Student: The target is a YlxR family protein: MSGRTHGGACPERMCVGCRERAAKSDLLRIVRIGDECVPDDRGTLPGRGAYVHPAVVCLDQAVRRRAFSRALRSEGPLDTAALRLRVQRAAEQDE

The starting nanobody, numbered sequentially along its chain, is: EVQLVESGGGLVQPGGSLRLSCAASGFTFSNYYMSWVRQAPGKGLEWIGVITLSGGAYYNPSLKSLVTISRDNSKNTLYLQMNSLRAEDTATYYCARVPSLSGFGDISGMDIWGQGTTVTVSS

Tutor: All the structures and binding outcomes here are computed rather than measured.

Student: The first round is p.Asn31Tyr, in CDR1, where the asparagine rests against target Leu85. Would that be a stronger or a weaker candidate?

Tutor: Weaker, the prediction suggests, so the starting design remains the baseline. No reliable bound arrangement emerges; the ring may be too bulky here.

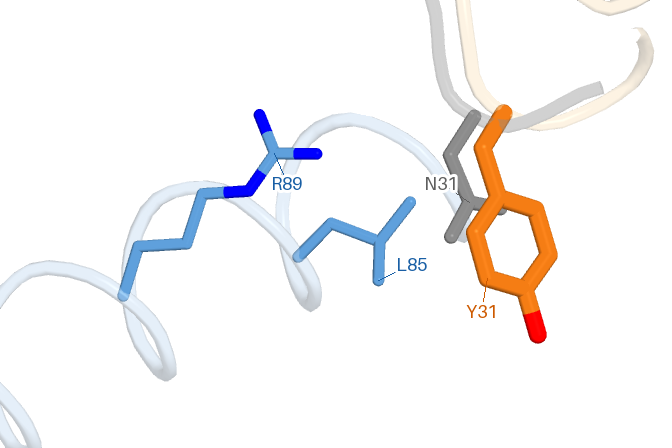
The p.Asn31Tyr site, with the old side chain gray, the new one orange, and target Leu85 and Arg89 blue. These views use one predicted model apiece and draw its polar contacts as dashes; a bond that most other predictions lack is treated as absent in the text.

Student: In CDR2, Leu53 touches target Ala82. Is p.Leu53Ile something I'd regret ordering?

Tutor: Probably; predicted binding gets worse, and the binder's placement is uncertain. Isoleucine is also hydrophobic but branches nearer the backbone, so shape may matter.

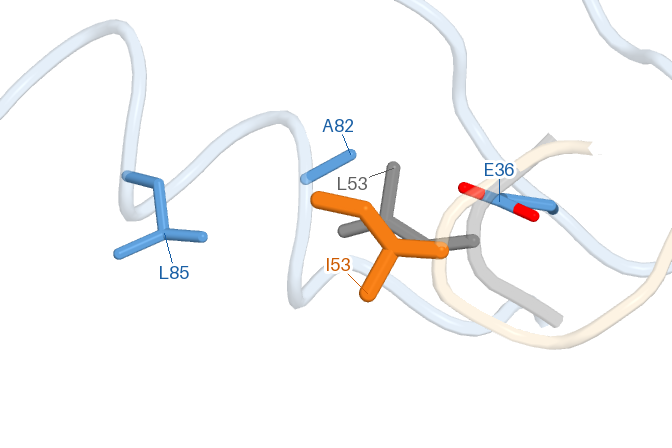
Mutation p.Leu53Ile with target Glu36, Ala82 and Leu85.

Student: In CDR3, Pro99 makes a backbone hydrogen bond to target Arg89. If built, would p.Pro99Asp beat the baseline?

Tutor: Probably not; they're predicted to be about even, so proline stays. Asp99 forms a salt bridge with Arg89, and binder Ser102 gains a hydrogen bond to target Arg42. Losing proline's rigidity, or stripping water from the charges, may offset those gains.

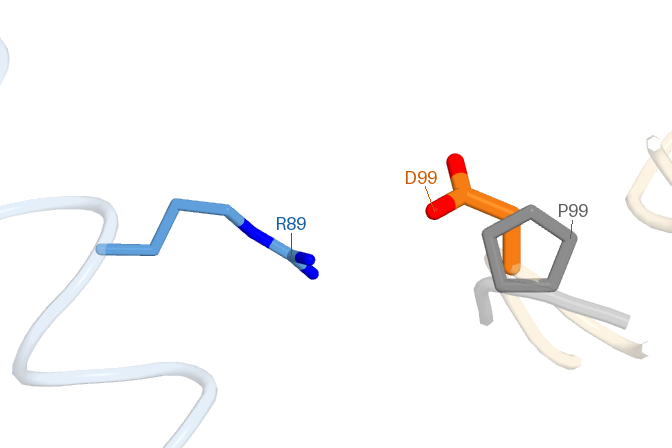
Mutation p.Pro99Asp with target Arg89.

Student: Binder Thr52 touches target Ile33 and hydrogen-bonds to Glu36. In CDR3, Ser102 touches target Arg42, and both Ser102 and Gly103 make backbone hydrogen bonds to target Thr44. Does p.Thr52Tyr/p.Ser102Thr/p.Gly103Ile bind more tightly than the baseline?

Tutor: No, less tightly, as modelled, with no dependable structure to inspect. All three side chains grow, so crowding is plausible, but none can be singled out.

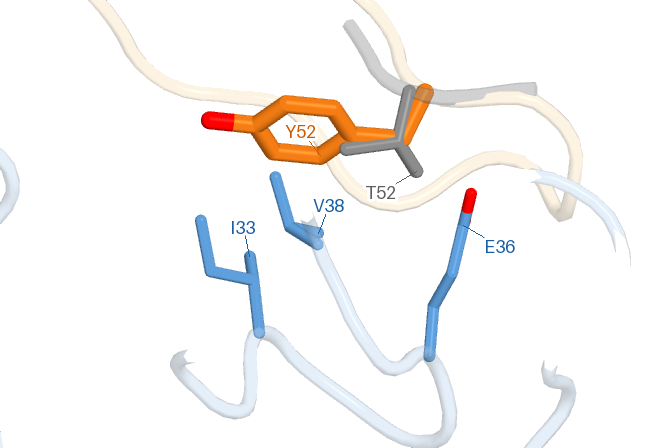
Mutation p.Thr52Tyr with target Ile33, Glu36 and Val38.

Student: Would p.Thr52Ser alone, at that CDR2 contact with target Ile33 and Glu36, be stronger or weaker?

Tutor: Weaker, by prediction, and its position on the target is unresolved. Serine keeps the hydroxyl but lacks threonine's methyl group, which may pack against Ile33 and orient the hydrogen bond.

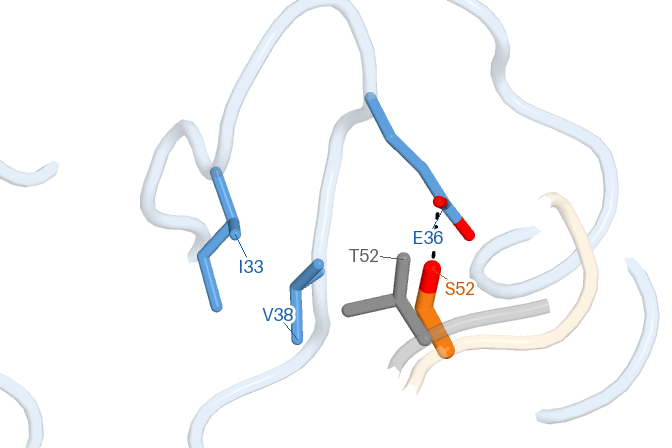
Mutation p.Thr52Ser with target Ile33, Glu36 and Val38.

Student: Binder Tyr33 lies against target Val38, and binder Tyr58 against target Pro46. Would I regret changing both along with Thr52, as p.Tyr33Trp/p.Thr52Gln/p.Tyr58Gln?

Tutor: Probably; computed binding gets worse, and no trustworthy complex appears. Losing Thr52 is a suspect, given the serine result, but either aromatic replacement could contribute.

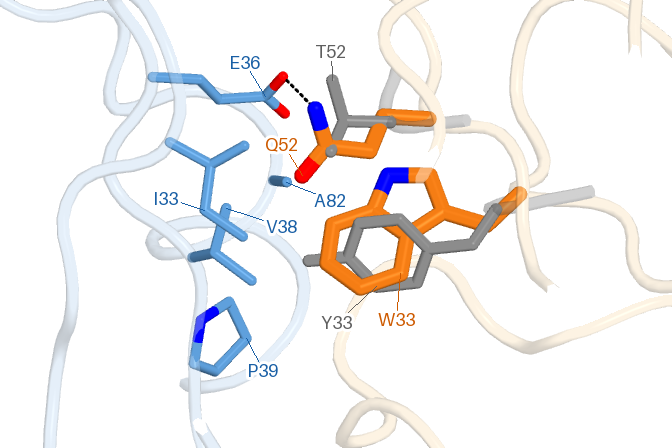
Mutations p.Tyr33Trp/p.Thr52Gln with target Ile33, Glu36, Val38, Pro39 and Ala82.

Student: Back to binder Leu53, on target Ala82. Assuming p.Leu53Asp were built, would it beat the baseline?

Tutor: Probably not; it's expected to fall short. Its contacts can't be assigned with confidence, but a charged carboxylate is likely a poor partner for alanine's nonpolar methyl group.

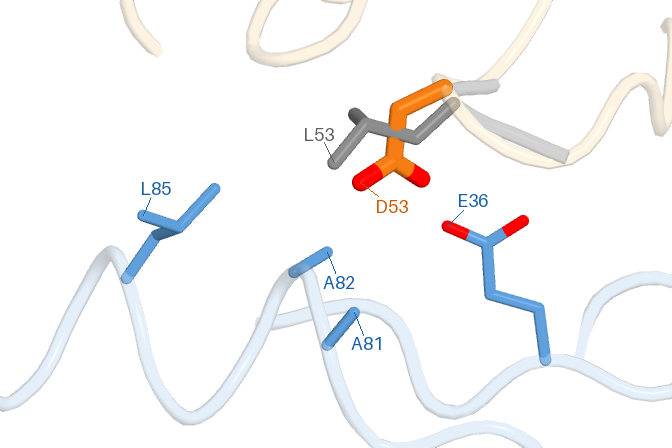
Mutation p.Leu53Asp, laid onto the earlier design's pose, with target Glu36, Ala81, Ala82 and Leu85.

Student: Binder Ser54 hydrogen-bonds to target Glu36 through both backbone and side chain, while Tyr33 and Ser102 meet target Val38 and Arg42, respectively. Does p.Tyr33Phe/p.Ser54Ala/p.Ser102Tyr bind more tightly?

Tutor: Yes, more tightly in the prediction, and it becomes the baseline. Phe33 touches target Ala82 as well as Val38. Ala54 keeps the backbone bond and packs against Glu36. Tyr102 lies across target Asp41 and Arg42, retaining the backbone bond to Thr44.

Elsewhere, binder Tyr58 reaches target Ile33 and binder Ser108 hydrogen-bonds to Arg42, while binder Leu101 loses Val38. Broader packing may explain the gain, though no single mutation can take the credit.

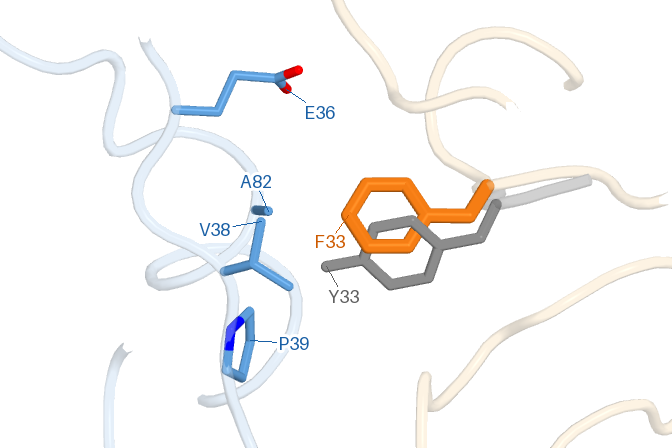
Mutation p.Tyr33Phe with target Glu36, Val38, Pro39 and Ala82.

Student: With CDR3's Ser108 now bonded to target Arg42, would p.Ser108Tyr make a stronger or a weaker candidate?

Tutor: Far weaker, it seems from the prediction, which settles on no clear binding mode. Tyrosine also has a hydroxyl, but its long ring probably can't place it where serine does.

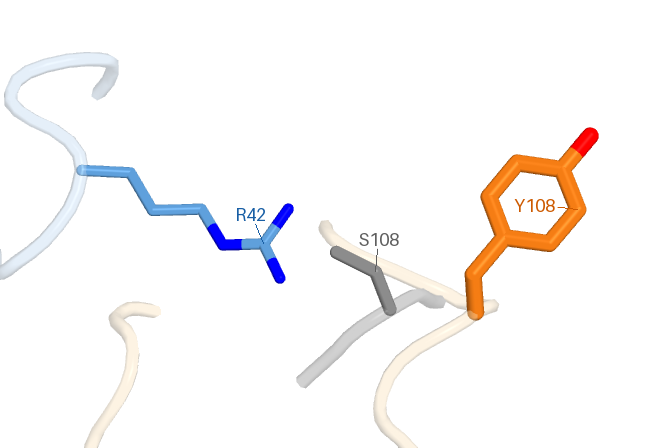
Mutation p.Ser108Tyr with target Arg42.

Student: CDR3's Leu101 sits against target Leu45. Is p.Leu101Ile an order I'd regret?

Tutor: No, it improves predicted binding and joins the baseline. Ile101 still touches Leu45, and binder Phe104 gains packing against target Ile33 and Leu45. The altered branching may help this hydrophobic cluster fit together.

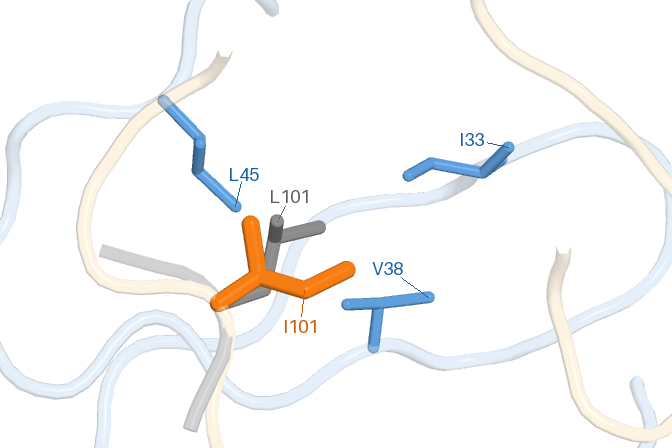
Mutation p.Leu101Ile with target Ile33, Val38 and Leu45.

Student: Would p.Ile101Tyr, at that same contact with target Leu45, beat the new baseline?

Tutor: Probably not; it's predicted to fall far short. Tyr101 meets target Arg86 and Arg89 instead of Leu45. Binder Tyr102 loses its Arg42 packing and Thr44 backbone bond, and Phe104 loses target Pro46. Binder Tyr58 and Asp106 gain packing on target Leu45 and Arg42, respectively, but the ring appears to unseat CDR3.

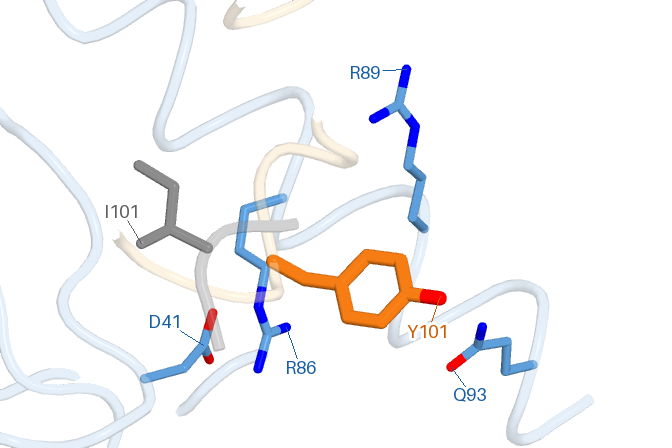
Mutation p.Ile101Tyr, with the old binder laid onto the new pose, and target Asp41, Arg86, Arg89 and Gln93.

Student: Binder Tyr32 touches target Arg89, Thr52 meets target Ile33 and Glu36, and Ala54 also meets Glu36. Does p.Tyr32Phe/p.Thr52Ser/p.Ala54Val bind more tightly than the baseline?

Tutor: No, far less tightly, as computed, and without a credible pose. Ser52 is already unfavorable alone in the starting design, so it may contribute; the other mutations' effects can't be separated.

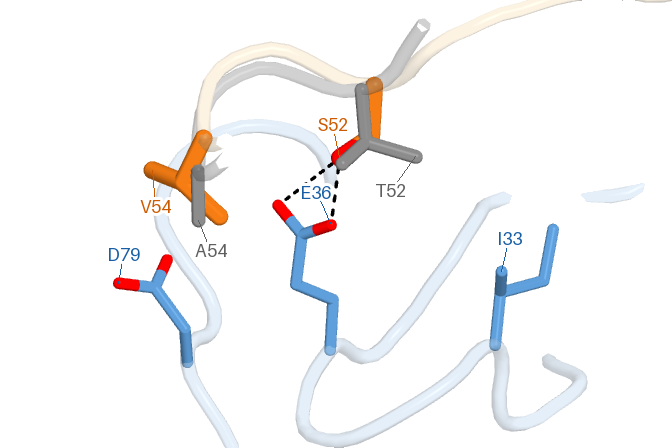
Mutations p.Thr52Ser/p.Ala54Val with target Ile33, Glu36 and Asp79.

Student: Binder Gly103 now only grazes target Thr44 and Leu45. Would p.Gly103Phe be stronger or weaker?

Tutor: Much weaker, by prediction. Phe103 does pack against Thr44, so the contacts don't explain the drop. The loop may need a backbone shape that glycine adopts most easily.

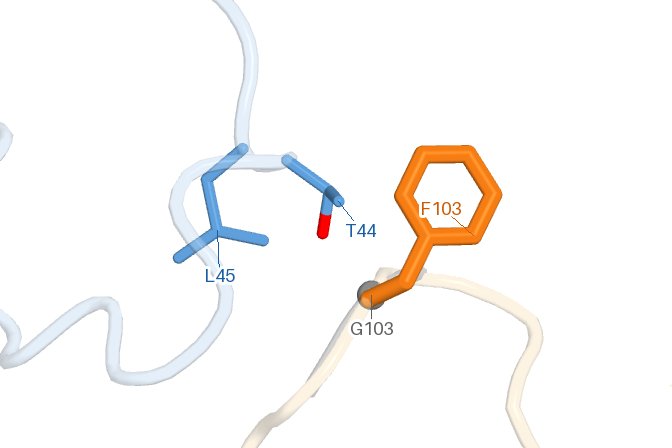
Mutation p.Gly103Phe with target Thr44 and Leu45.

Student: And would I regret p.Gly103Asn, at the same light contact?

Tutor: Probably; modelled binding gets much worse, although Asn103 hydrogen-bonds to target Thr44. An aromatic and a polar replacement both add a contact yet lose, which points toward glycine's flexibility or small size.

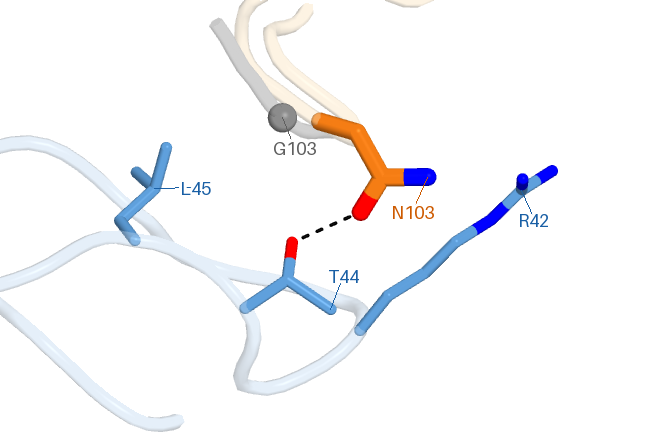
Mutation p.Gly103Asn with target Arg42, Thr44 and Leu45.

Student: CDR2's Ala54 has packing and a backbone bond with target Glu36. If built, would p.Ala54Leu beat the baseline?

Tutor: Most likely, yes; predicted binding improves, and the mutation is carried forward. Leu54 keeps both contacts and extends to target Asp79. Even acidic residues have nonpolar carbons to pack against, and leucine's reach probably makes use of them.

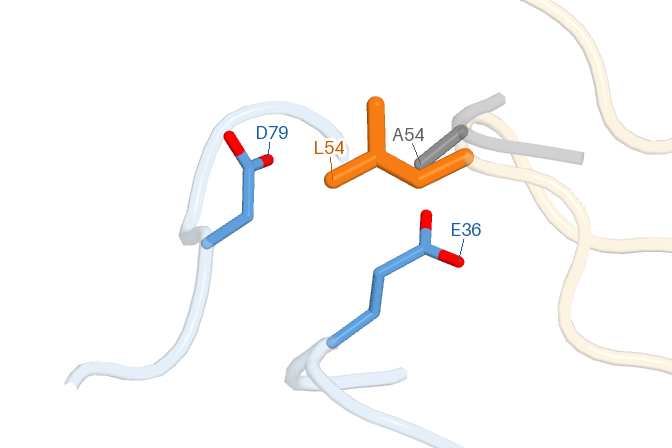
Mutation p.Ala54Leu with target Glu36 and Asp79.

Student: Binder Tyr102 covers target Asp41 and Arg42, with a backbone bond to Thr44. Does p.Tyr102Asp bind more tightly?

Tutor: No, far less tightly, the prediction says. Asp102 still touches Arg42 but brings its negative charge close to Asp41. The Thr44 bond disappears, and binder Phe33 loses contact with target Pro39. Repulsion and the missing ring probably both contribute.

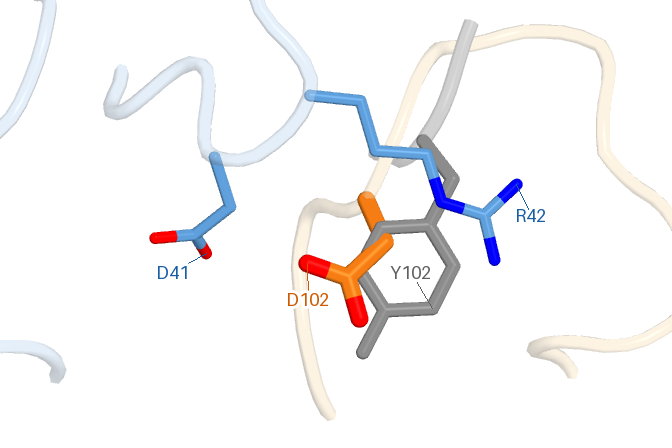
Mutation p.Tyr102Asp with target Asp41 and Arg42.

Student: Which design comes out best overall?

Tutor: The one carrying p.Tyr33Phe/p.Ser54Leu/p.Leu101Ile/p.Ser102Tyr. Its predicted binding is far better than the starting design's, with moderate confidence in the modelled interface.

Its sequence is: EVQLVESGGGLVQPGGSLRLSCAASGFTFSNYFMSWVRQAPGKGLEWIGVITLLGGAYYNPSLKSLVTISRDNSKNTLYLQMNSLRAEDTATYYCARVPSIYGFGDISGMDIWGQGTTVTVSS

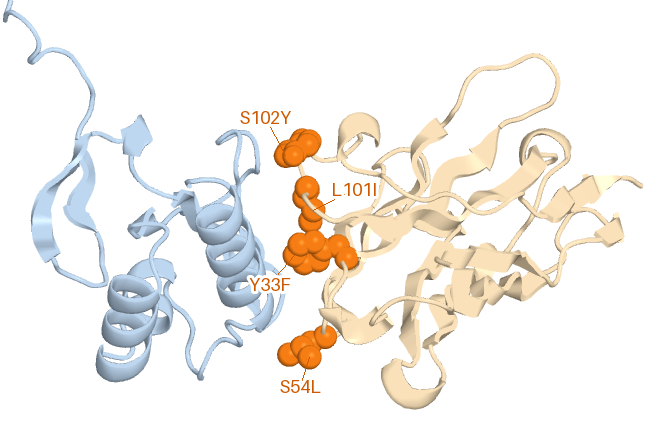
The whole final complex, with the target pale blue, the binder pale orange, and side chains that differ from the start as orange spheres.

Student: So what does this target want from a binder?

Tutor: The predictions favor a CDR3 fitted closely to the target loop from Asp41 to Pro46. Binder Ile101 and Phe104 supply hydrophobic packing around target Leu45, with Phe104 also reaching target Ile33 and Pro46. Binder Tyr102 lays a ring over target Asp41 and Arg42 and keeps a backbone bond to Thr44. Position 103 does best as glycine, and binder Asp106 forms a salt bridge with Arg42.

In CDR2, they favor Thr52 for packing on target Ile33 and hydrogen-bonding to Glu36, followed by two leucines. Both make backbone bonds to Glu36, with Leu53 against target Ala81 and Ala82 and Leu54 reaching target Asp79. In CDR1, Asn31 rests on target Leu85, and Phe33, never tested alone, covers target Val38, Pro39 and Ala82.

On the binder, they disfavor replacing Thr52 or Gly103, putting tyrosine at 31, 101 or 108, and putting aspartate at 53 or 102. Shape appears to matter as much as chemistry: changing leucine to isoleucine helps predicted binding at 101 and hurts it at 53.